# Nanobody mutations against a Fusarium oxidoreductase

Target, a Fusarium oxidoreductase (possibly one domain of it): MSIFNGVALITGAASGIGRETAISFAREGCLRLILVDRDADKLKDTEKTINEMSKNREIQVIAIPTDISKEKDIENLYSTAVEKFGRIDYVVNGAG

Starting nanobody, numbered sequentially along its chain: QVQLQESGGGLVQPGGSLRLSCAASGSVSLIFFVGWYRQPPGKQREWVATILPVDLAFYADSVKGRFAISRDNAKNTVYLQMNDLKPEDTAVYYCNAKLRGSSSWGQGTQVTVSS

This is the structural model for those sequences.
């Protein structure tokens, strides 16, 4: 199964390796991305960057600010992701 | 409905290890995700770890790096591997399966860490 045909969830997506991974997924043609980080402002920056670089493609990216040390945030993350895309196919841990 | 049964608790020395099991039965295809919780003596139940259907796992800060949650779908069982156990890990450990619109709790298994 090609990563380009599924929904990718990327943690640590606000900065560093996670942000660059999210951008690379979008550049390589992944059309459905879930960006996860606790830093909501930086996460929105990553989302904005991906939308701007991909405006000629039908990309769907959502940013879900999440504190992974809090159970309710994890529940919200999964519920939101399933509501938006119906599935999660690939998980990339970019925190670290 | 989903029924959960924890097992694997016991008495261990500090620095020791235990593996807890949470066996699910019934309508297991309805499970949204599974979590482990614990209730230390005289304290409120607290979250320990969660595993999503895509094997993405999350941990409370107090156990991160020492505990590992995993799943065996063929056995409908979720595990909690507990390493480097400390006296403050002493608690009744519960698993909880979240379903859409409800949840199911196990009966709990006692873990005691004492020298």
């Amino acid at each position: 199964m090609s990563i380009f045909n599924g929904v990718a969830l990327i943690t640590g997506a606000a900065s560093g390796i996670g942000r660059e991974t999210a951008i690379s997924f979008a550049r390589e043609g992944c059309l459905r991305l879930i960006l996860v980080d606790r830093d909501a402002d930086k996460l929105k920056d990553t989302e904005k960057t991906i939308n701007e670089m991909s405006k000629n493609r039908e990309i769907q990216v959502i940013a879900i600010p999440t504190d992974i040390s809090k159970e309710k945030d994890i529940e919200n993350l999964y519920s939101t992701a399933v509501e938006k895309f119906g599935r999660i196919d690939y998980v990339v841990n970019g925190a670290g | 409905q989903v029924q959960l049964q924890e097992s694997g608790g016991g008495l261990v020395q500090p620095g020791g290890s235990l593996r807890l099991s949470c066996a699910a039965s019934g309508s297991v295809s309805l499970i949204f995700f599974v979590g482990w919780y614990r209730q230390p003596p005289g304290k409120q139940r607290e979250w320990v770890a969660t595993i999503l259907p895509v094997d993405l796992a999350f941990y409370a800060d107090s156990v991160k790096g020492r505990f590992a949650i995993s799943r065996d779908n063929a056995k409908n069982t979720v595990y909690l591997q507990m390493n480097d156990l400390k006296p403050e890990d002493t608690a009744v450990y519960y698993c909880n399966a979240k379903l859409r619109g409800s949840s199911s709790w196990g009966q709990g298994t006692q873990v005691t860490v004492s020298s």

Every structure and binding outcome here comes from computed predictions of the interface, not from measurement.

## 1. p.Val54Leu

True or false: the CDR2 mutant p.Val54Leu is predicted to outperform its parent, the starting nanobody.

Result: False, they tie, and the parent stays. Val54 rests against target Ile88 and Val91; the longer leucine meets Asp89, Tyr90 and Val91, apparently an even exchange.

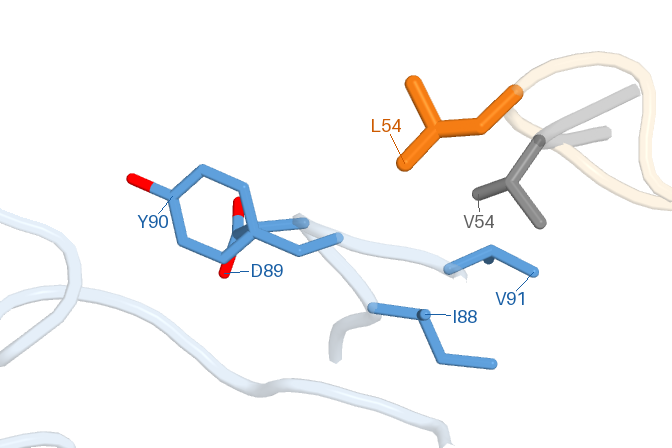
p.Val54Leu near target Ile88, Asp89, Tyr90 and Val91, with the old side chain gray, the new one orange and target residues blue. Each close-up shows one of several predicted models, with close polar atoms joined by dashes; a bond that most other predictions lack is treated as absent in the text.

## 2. p.Phe33Tyr

Is the CDR1 mutant p.Phe33Tyr expected to bind less well than the parent?

Result: No, better, and it becomes the parent. Phe33 touches target Glu75, while tyrosine also reaches Tyr78. Binder Thr50 picks up target Ile74 as binder Trp47 releases it. A hydroxyl-tipped ring may suit this partly polar helix face.

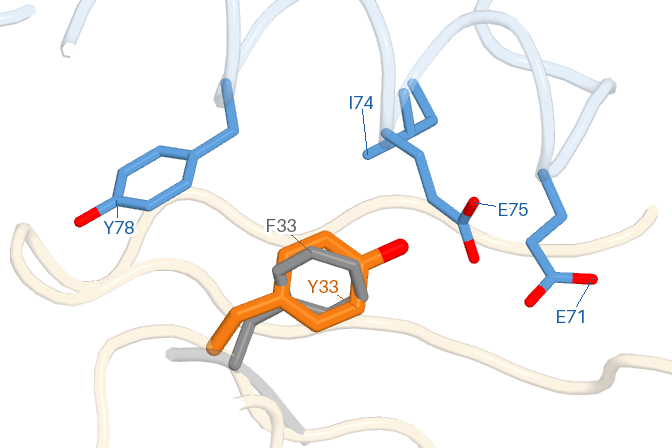
p.Phe33Tyr with target Glu71, Ile74, Glu75 and Tyr78.

## 3. p.Val54Leu

Up, down or flat: predicted binding after p.Val54Leu on the new parent?

Result: Flat, so Val54 stays. Leucine again trades target Ile88 for Asp89 and Tyr90. Elsewhere, gains such as binder Trp47 meeting target Ile74 may offset binder Leu52 leaving target Tyr78.

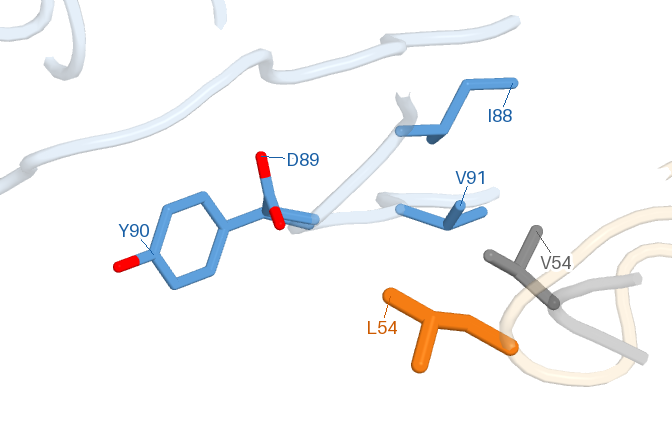
p.Val54Leu beside target Ile88, Asp89, Tyr90 and Val91.

## 4. p.Phe32Ile and p.Tyr59Val

What is the predicted effect on binding of p.Phe32Ile in CDR1 with p.Tyr59Val in CDR2?

Result: Negative, and neither is kept. Isoleucine still lies against target Tyr78 but lacks the backbone hydrogen bond Phe32 makes there. Tyr59 grazes target Ile68 and Ser69, valine only Ile68. The lost bond may matter, but either mutation could be responsible.

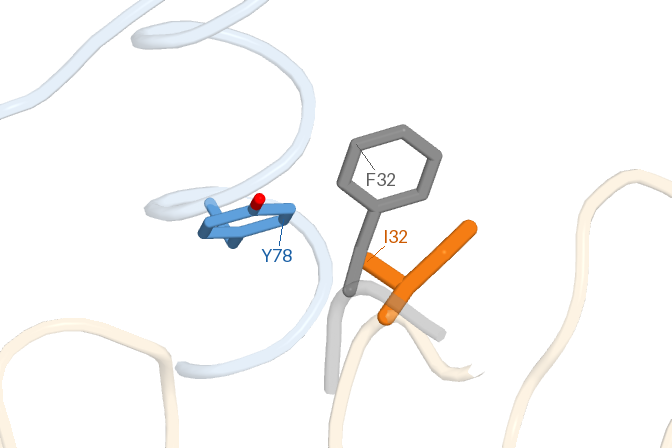
p.Phe32Ile with target Tyr78.

## 5. p.Tyr33Phe and p.Val54Glu

What do p.Tyr33Phe and p.Val54Glu together do to predicted affinity?

Result: They lower it sharply and are discarded. Residue 33 keeps target Tyr78 but swaps Glu75 for Ile88. Glu54 keeps target Val91 and loses Ile88. A carboxylate may be unwelcome beside hydrophobic residues and the target's acidic Asp89, though the pair obscures each mutation's share.

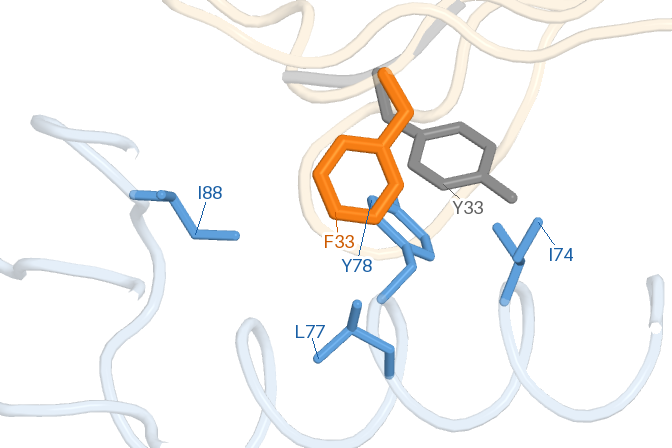
p.Tyr33Phe with target Ile74, Leu77, Tyr78 and Ile88, the old binder laid onto the new pose.

## 6. p.Lys98Tyr

True or false: the CDR3 mutant p.Lys98Tyr is predicted to outperform the parent.

Result: False, it falls far short, so Lys98 stays. Lysine forms a salt bridge with target Glu75, whereas the mutant cannot be placed reliably on the target. Replacing a flexible positive side chain with a bulky neutral ring probably suits this acidic patch poorly.

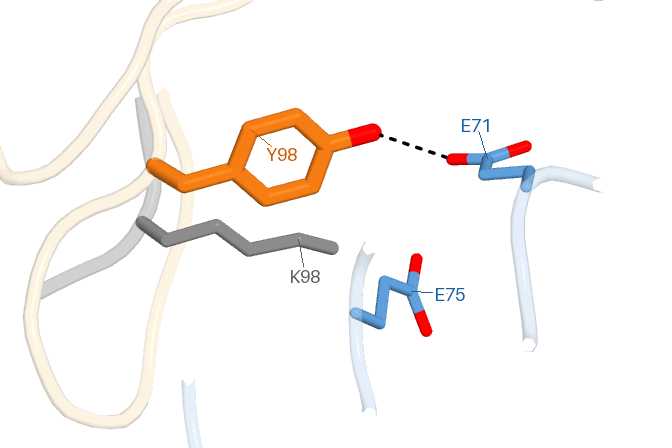
p.Lys98Tyr with target Glu71 and Glu75.

## 7. p.Val54His

Is p.Val54His expected to bind less well than the parent?

Result: No, about as well, and the parent stays. Histidine hydrogen-bonds to the target backbone at Ile88 and Asp89 and rests on Asp89 and Val91. These bonds may only compensate for losing valine's packing against Ile88 and shedding water from a polar ring.

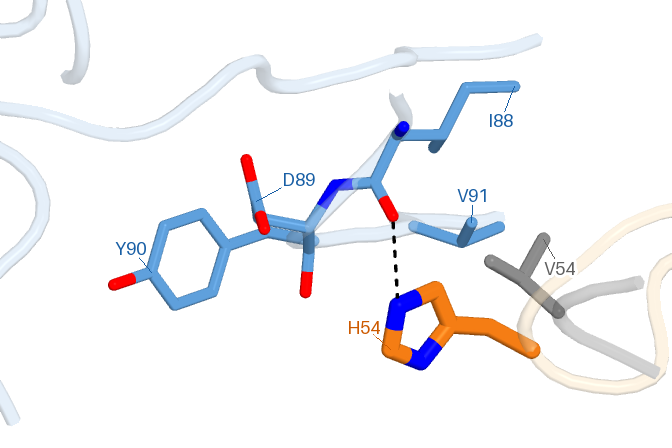
p.Val54His with target Ile88, Asp89, Tyr90 and Val91.

## 8. p.Leu56Arg

Up, down or flat: predicted binding after p.Leu56Arg in CDR2?

Result: Down, steeply, so Leu56 stays. Leucine nestles against Leu9 and Val91 on the target's strands; with arginine, no dependable binding pose emerges. A long, charged side chain is probably hard to accommodate on this greasy patch.

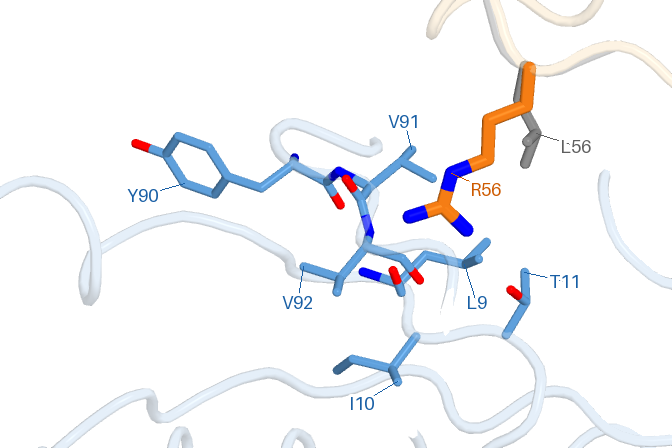
p.Leu56Arg laid onto the parent's pose, with target Leu9, Ile10, Thr11, Tyr90, Val91 and Val92.

## 9. p.Val28Thr and p.Ala57Pro

What is the predicted effect on binding of p.Val28Thr in CDR1 with p.Ala57Pro in CDR2?

Result: Positive, and both pass into the new parent. Neither position touches the target consistently, before or after, so contacts do not explain the gain. Proline might stiffen the loop between binder Leu56 and Phe58, but neither mutation is tested alone.

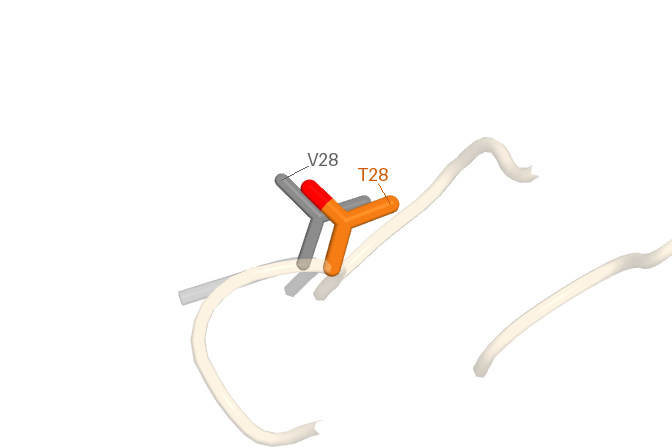
p.Val28Thr, with no target residue close enough to draw.

## 10. p.Pro53Arg and p.Phe58Tyr

What do the CDR2 mutations p.Pro53Arg and p.Phe58Tyr do to predicted affinity?

Result: They lower it greatly, and neither is kept. The binder shifts: residue 53 leaves target Tyr78 for a salt bridge with Glu71, and residue 58 leaves target Ile68 and Ile74 for Val82 and Glu83. Binder Leu56 also loses target Leu9. The new charge pair apparently cannot replace the lost hydrophobic packing.

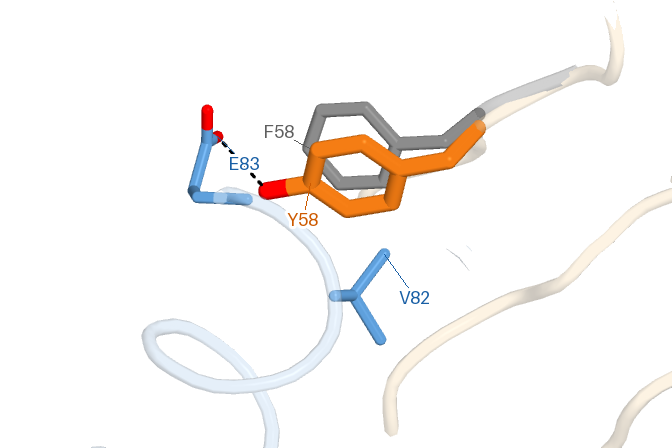
p.Phe58Tyr with target Val82 and Glu83, the old binder laid onto the new pose.

## 11. p.Tyr33His and p.Tyr59Asp

True or false: a mutant carrying p.Tyr33His and p.Tyr59Asp is predicted to outperform the parent.

Result: False, it does far worse and is dropped. Residue 33 still meets target Tyr78, and residue 59 still brushes Ile68 and Ser69. Elsewhere, binder Val54 and Leu56 lose target Asp89 and Leu9, respectively. The smaller ring or the added negative charge could be responsible; the contacts do not say which.

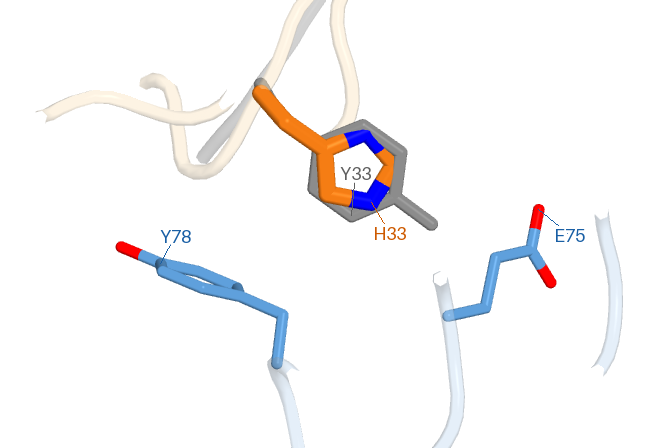
p.Tyr33His with target Glu75 and Tyr78.

## 12. p.Tyr33Phe

Is p.Tyr33Phe alone expected to bind less well than the parent?

Result: Yes, less well, so Tyr33 stays. Phenylalanine keeps target Tyr78 and adds Glu75, but binder Val54 and Leu56 again lose target Asp89 and Leu9. With mutant 2, this suggests that the hydroxyl helps, perhaps by influencing how the binder sits.

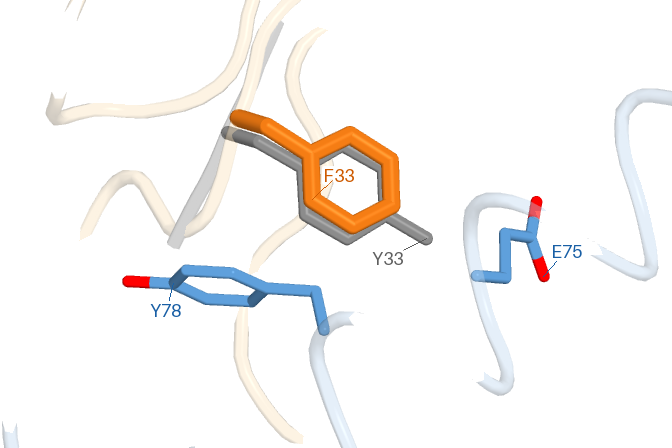
p.Tyr33Phe with target Glu75 and Tyr78.

## 13. p.Phe32Leu and p.Phe58Trp

Up, down or flat: predicted binding after p.Phe32Leu with p.Phe58Trp?

Result: Far down, and both are dropped. In the parent, Phe32 lies against target Tyr78, and Phe58 against Ile68 and Ile74. The mutant's placement is uncertain. Tryptophan may be too bulky for that site, although the leucine could also contribute.

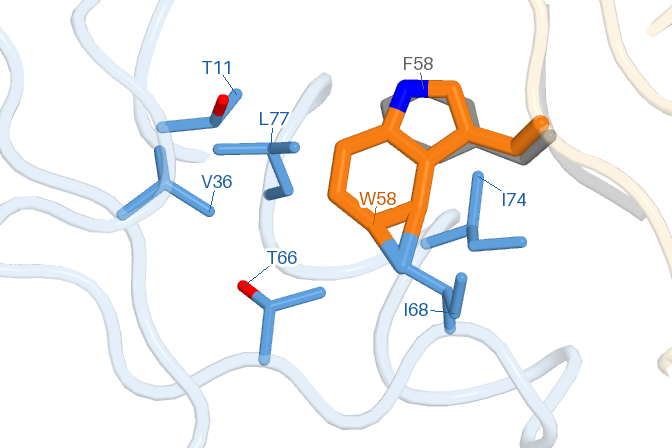
p.Phe58Trp with target Thr11, Val36, Thr66, Ile68, Ile74 and Leu77.

## 14. p.Phe58Lys

What is the predicted effect of p.Phe58Lys on binding?

Result: Negative, strongly so, and Phe58 stays. The ring that covers target Ile68 and Ile74 is gone, and no trustworthy pose remains. Despite acidic target residues nearby, this spot seems to need hydrophobic packing more than positive charge.

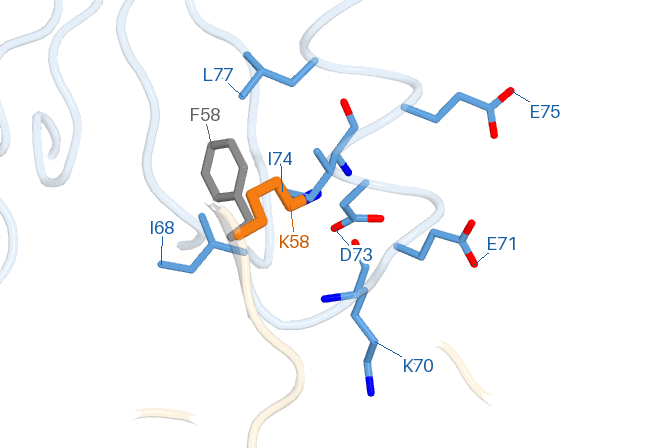
p.Phe58Lys laid onto the parent's pose, with target Ile68, Lys70, Glu71, Asp73, Ile74, Glu75 and Leu77.

## 15. p.Pro53Met

What does p.Pro53Met do to predicted affinity?

Result: It lowers it, so Pro53 stays. Proline sits against target Tyr78, while methionine finds no lasting contact. Binder Leu52, Val54 and Leu56 also lose target Tyr78, Asp89 and Leu9, respectively. Proline's rigid ring may hold this whole stretch of CDR2 in position.

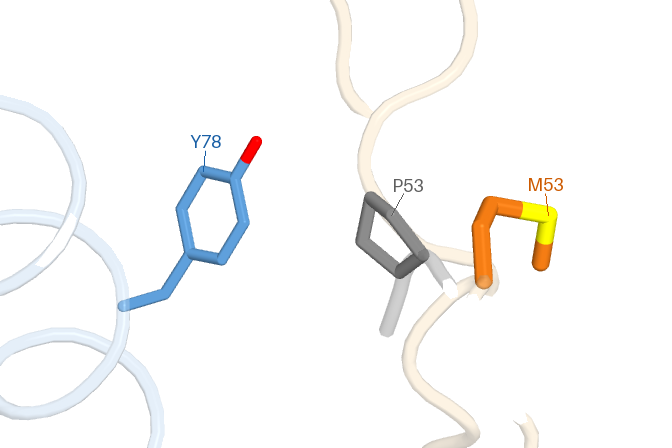
p.Pro53Met with target Tyr78.

## 16. p.Phe32Glu

True or false: p.Phe32Glu is predicted to outperform the parent.

Result: True, and it is kept. Glutamate preserves phenylalanine's packing against target Tyr78 and adds a hydrogen bond to it, plausibly because a carboxylate pairs well with a tyrosine hydroxyl. Binder Trp47 also gains target Ile74, and binder Phe58 gains target Leu77.

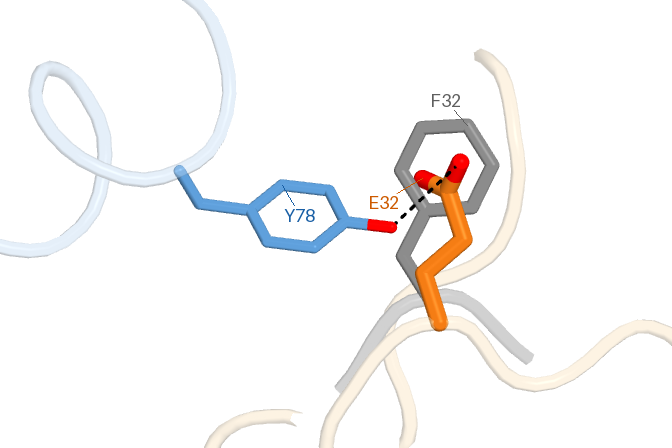
p.Phe32Glu with target Tyr78.

## What does this target want from a binder?

The best design carries p.Val28Thr, p.Phe32Glu, p.Phe33Tyr and p.Ala57Pro. Its interface is modelled with confidence, and it is predicted to bind far better than the starting nanobody.

Final sequence: QVQLQESGGGLVQPGGSLRLSCAASGSTSLIEYVGWYRQPPGKQREWVATILPVDLPFYADSVKGRFAISRDNAKNTVYLQMNDLKPEDTAVYYCNAKLRGSSSWGQGTQVTVSS

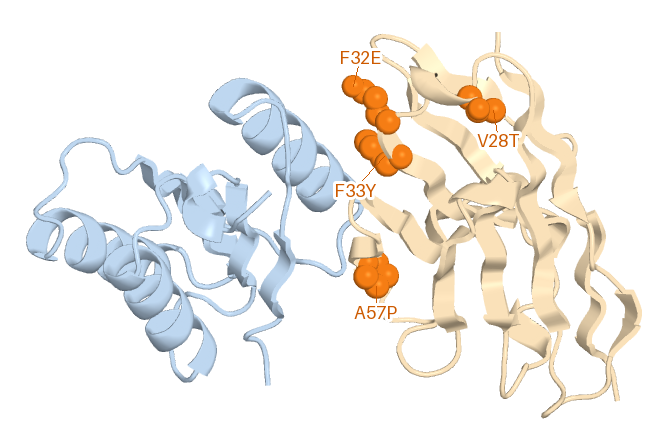
The whole final complex, with the target pale blue, the binder pale orange and side chains that differ from the start as orange spheres.

The predictions favor a hydrophobic core with well-placed polar partners. Around the target's helical Tyr78, they favor hydrogen-bonding Glu32, Tyr33 over phenylalanine, nonpolar Leu52 and rigid Pro53. Binder Phe58 covers target Ile68, Ile74 and Leu77, with binder Trp47, Thr50 and Leu52 also meeting Ile74. Framework Tyr37, never varied, hydrogen-bonds to target Glu71.

On the target's strands, the models favor hydrophobic Leu56 against Leu9 and Val91. Binder position 54 is more forgiving, accepting valine, leucine or histidine. Thr28 and Pro57 are favored as a pair, without steady contact.

The predictions argue against arginine at binder position 56, lysine at 58 and methionine at 53. They also prefer Lys98 to tyrosine, although its salt bridge is not among the final contacts. Glutamate at 54 and larger rings at 58 are suspect, but appear only in double mutants.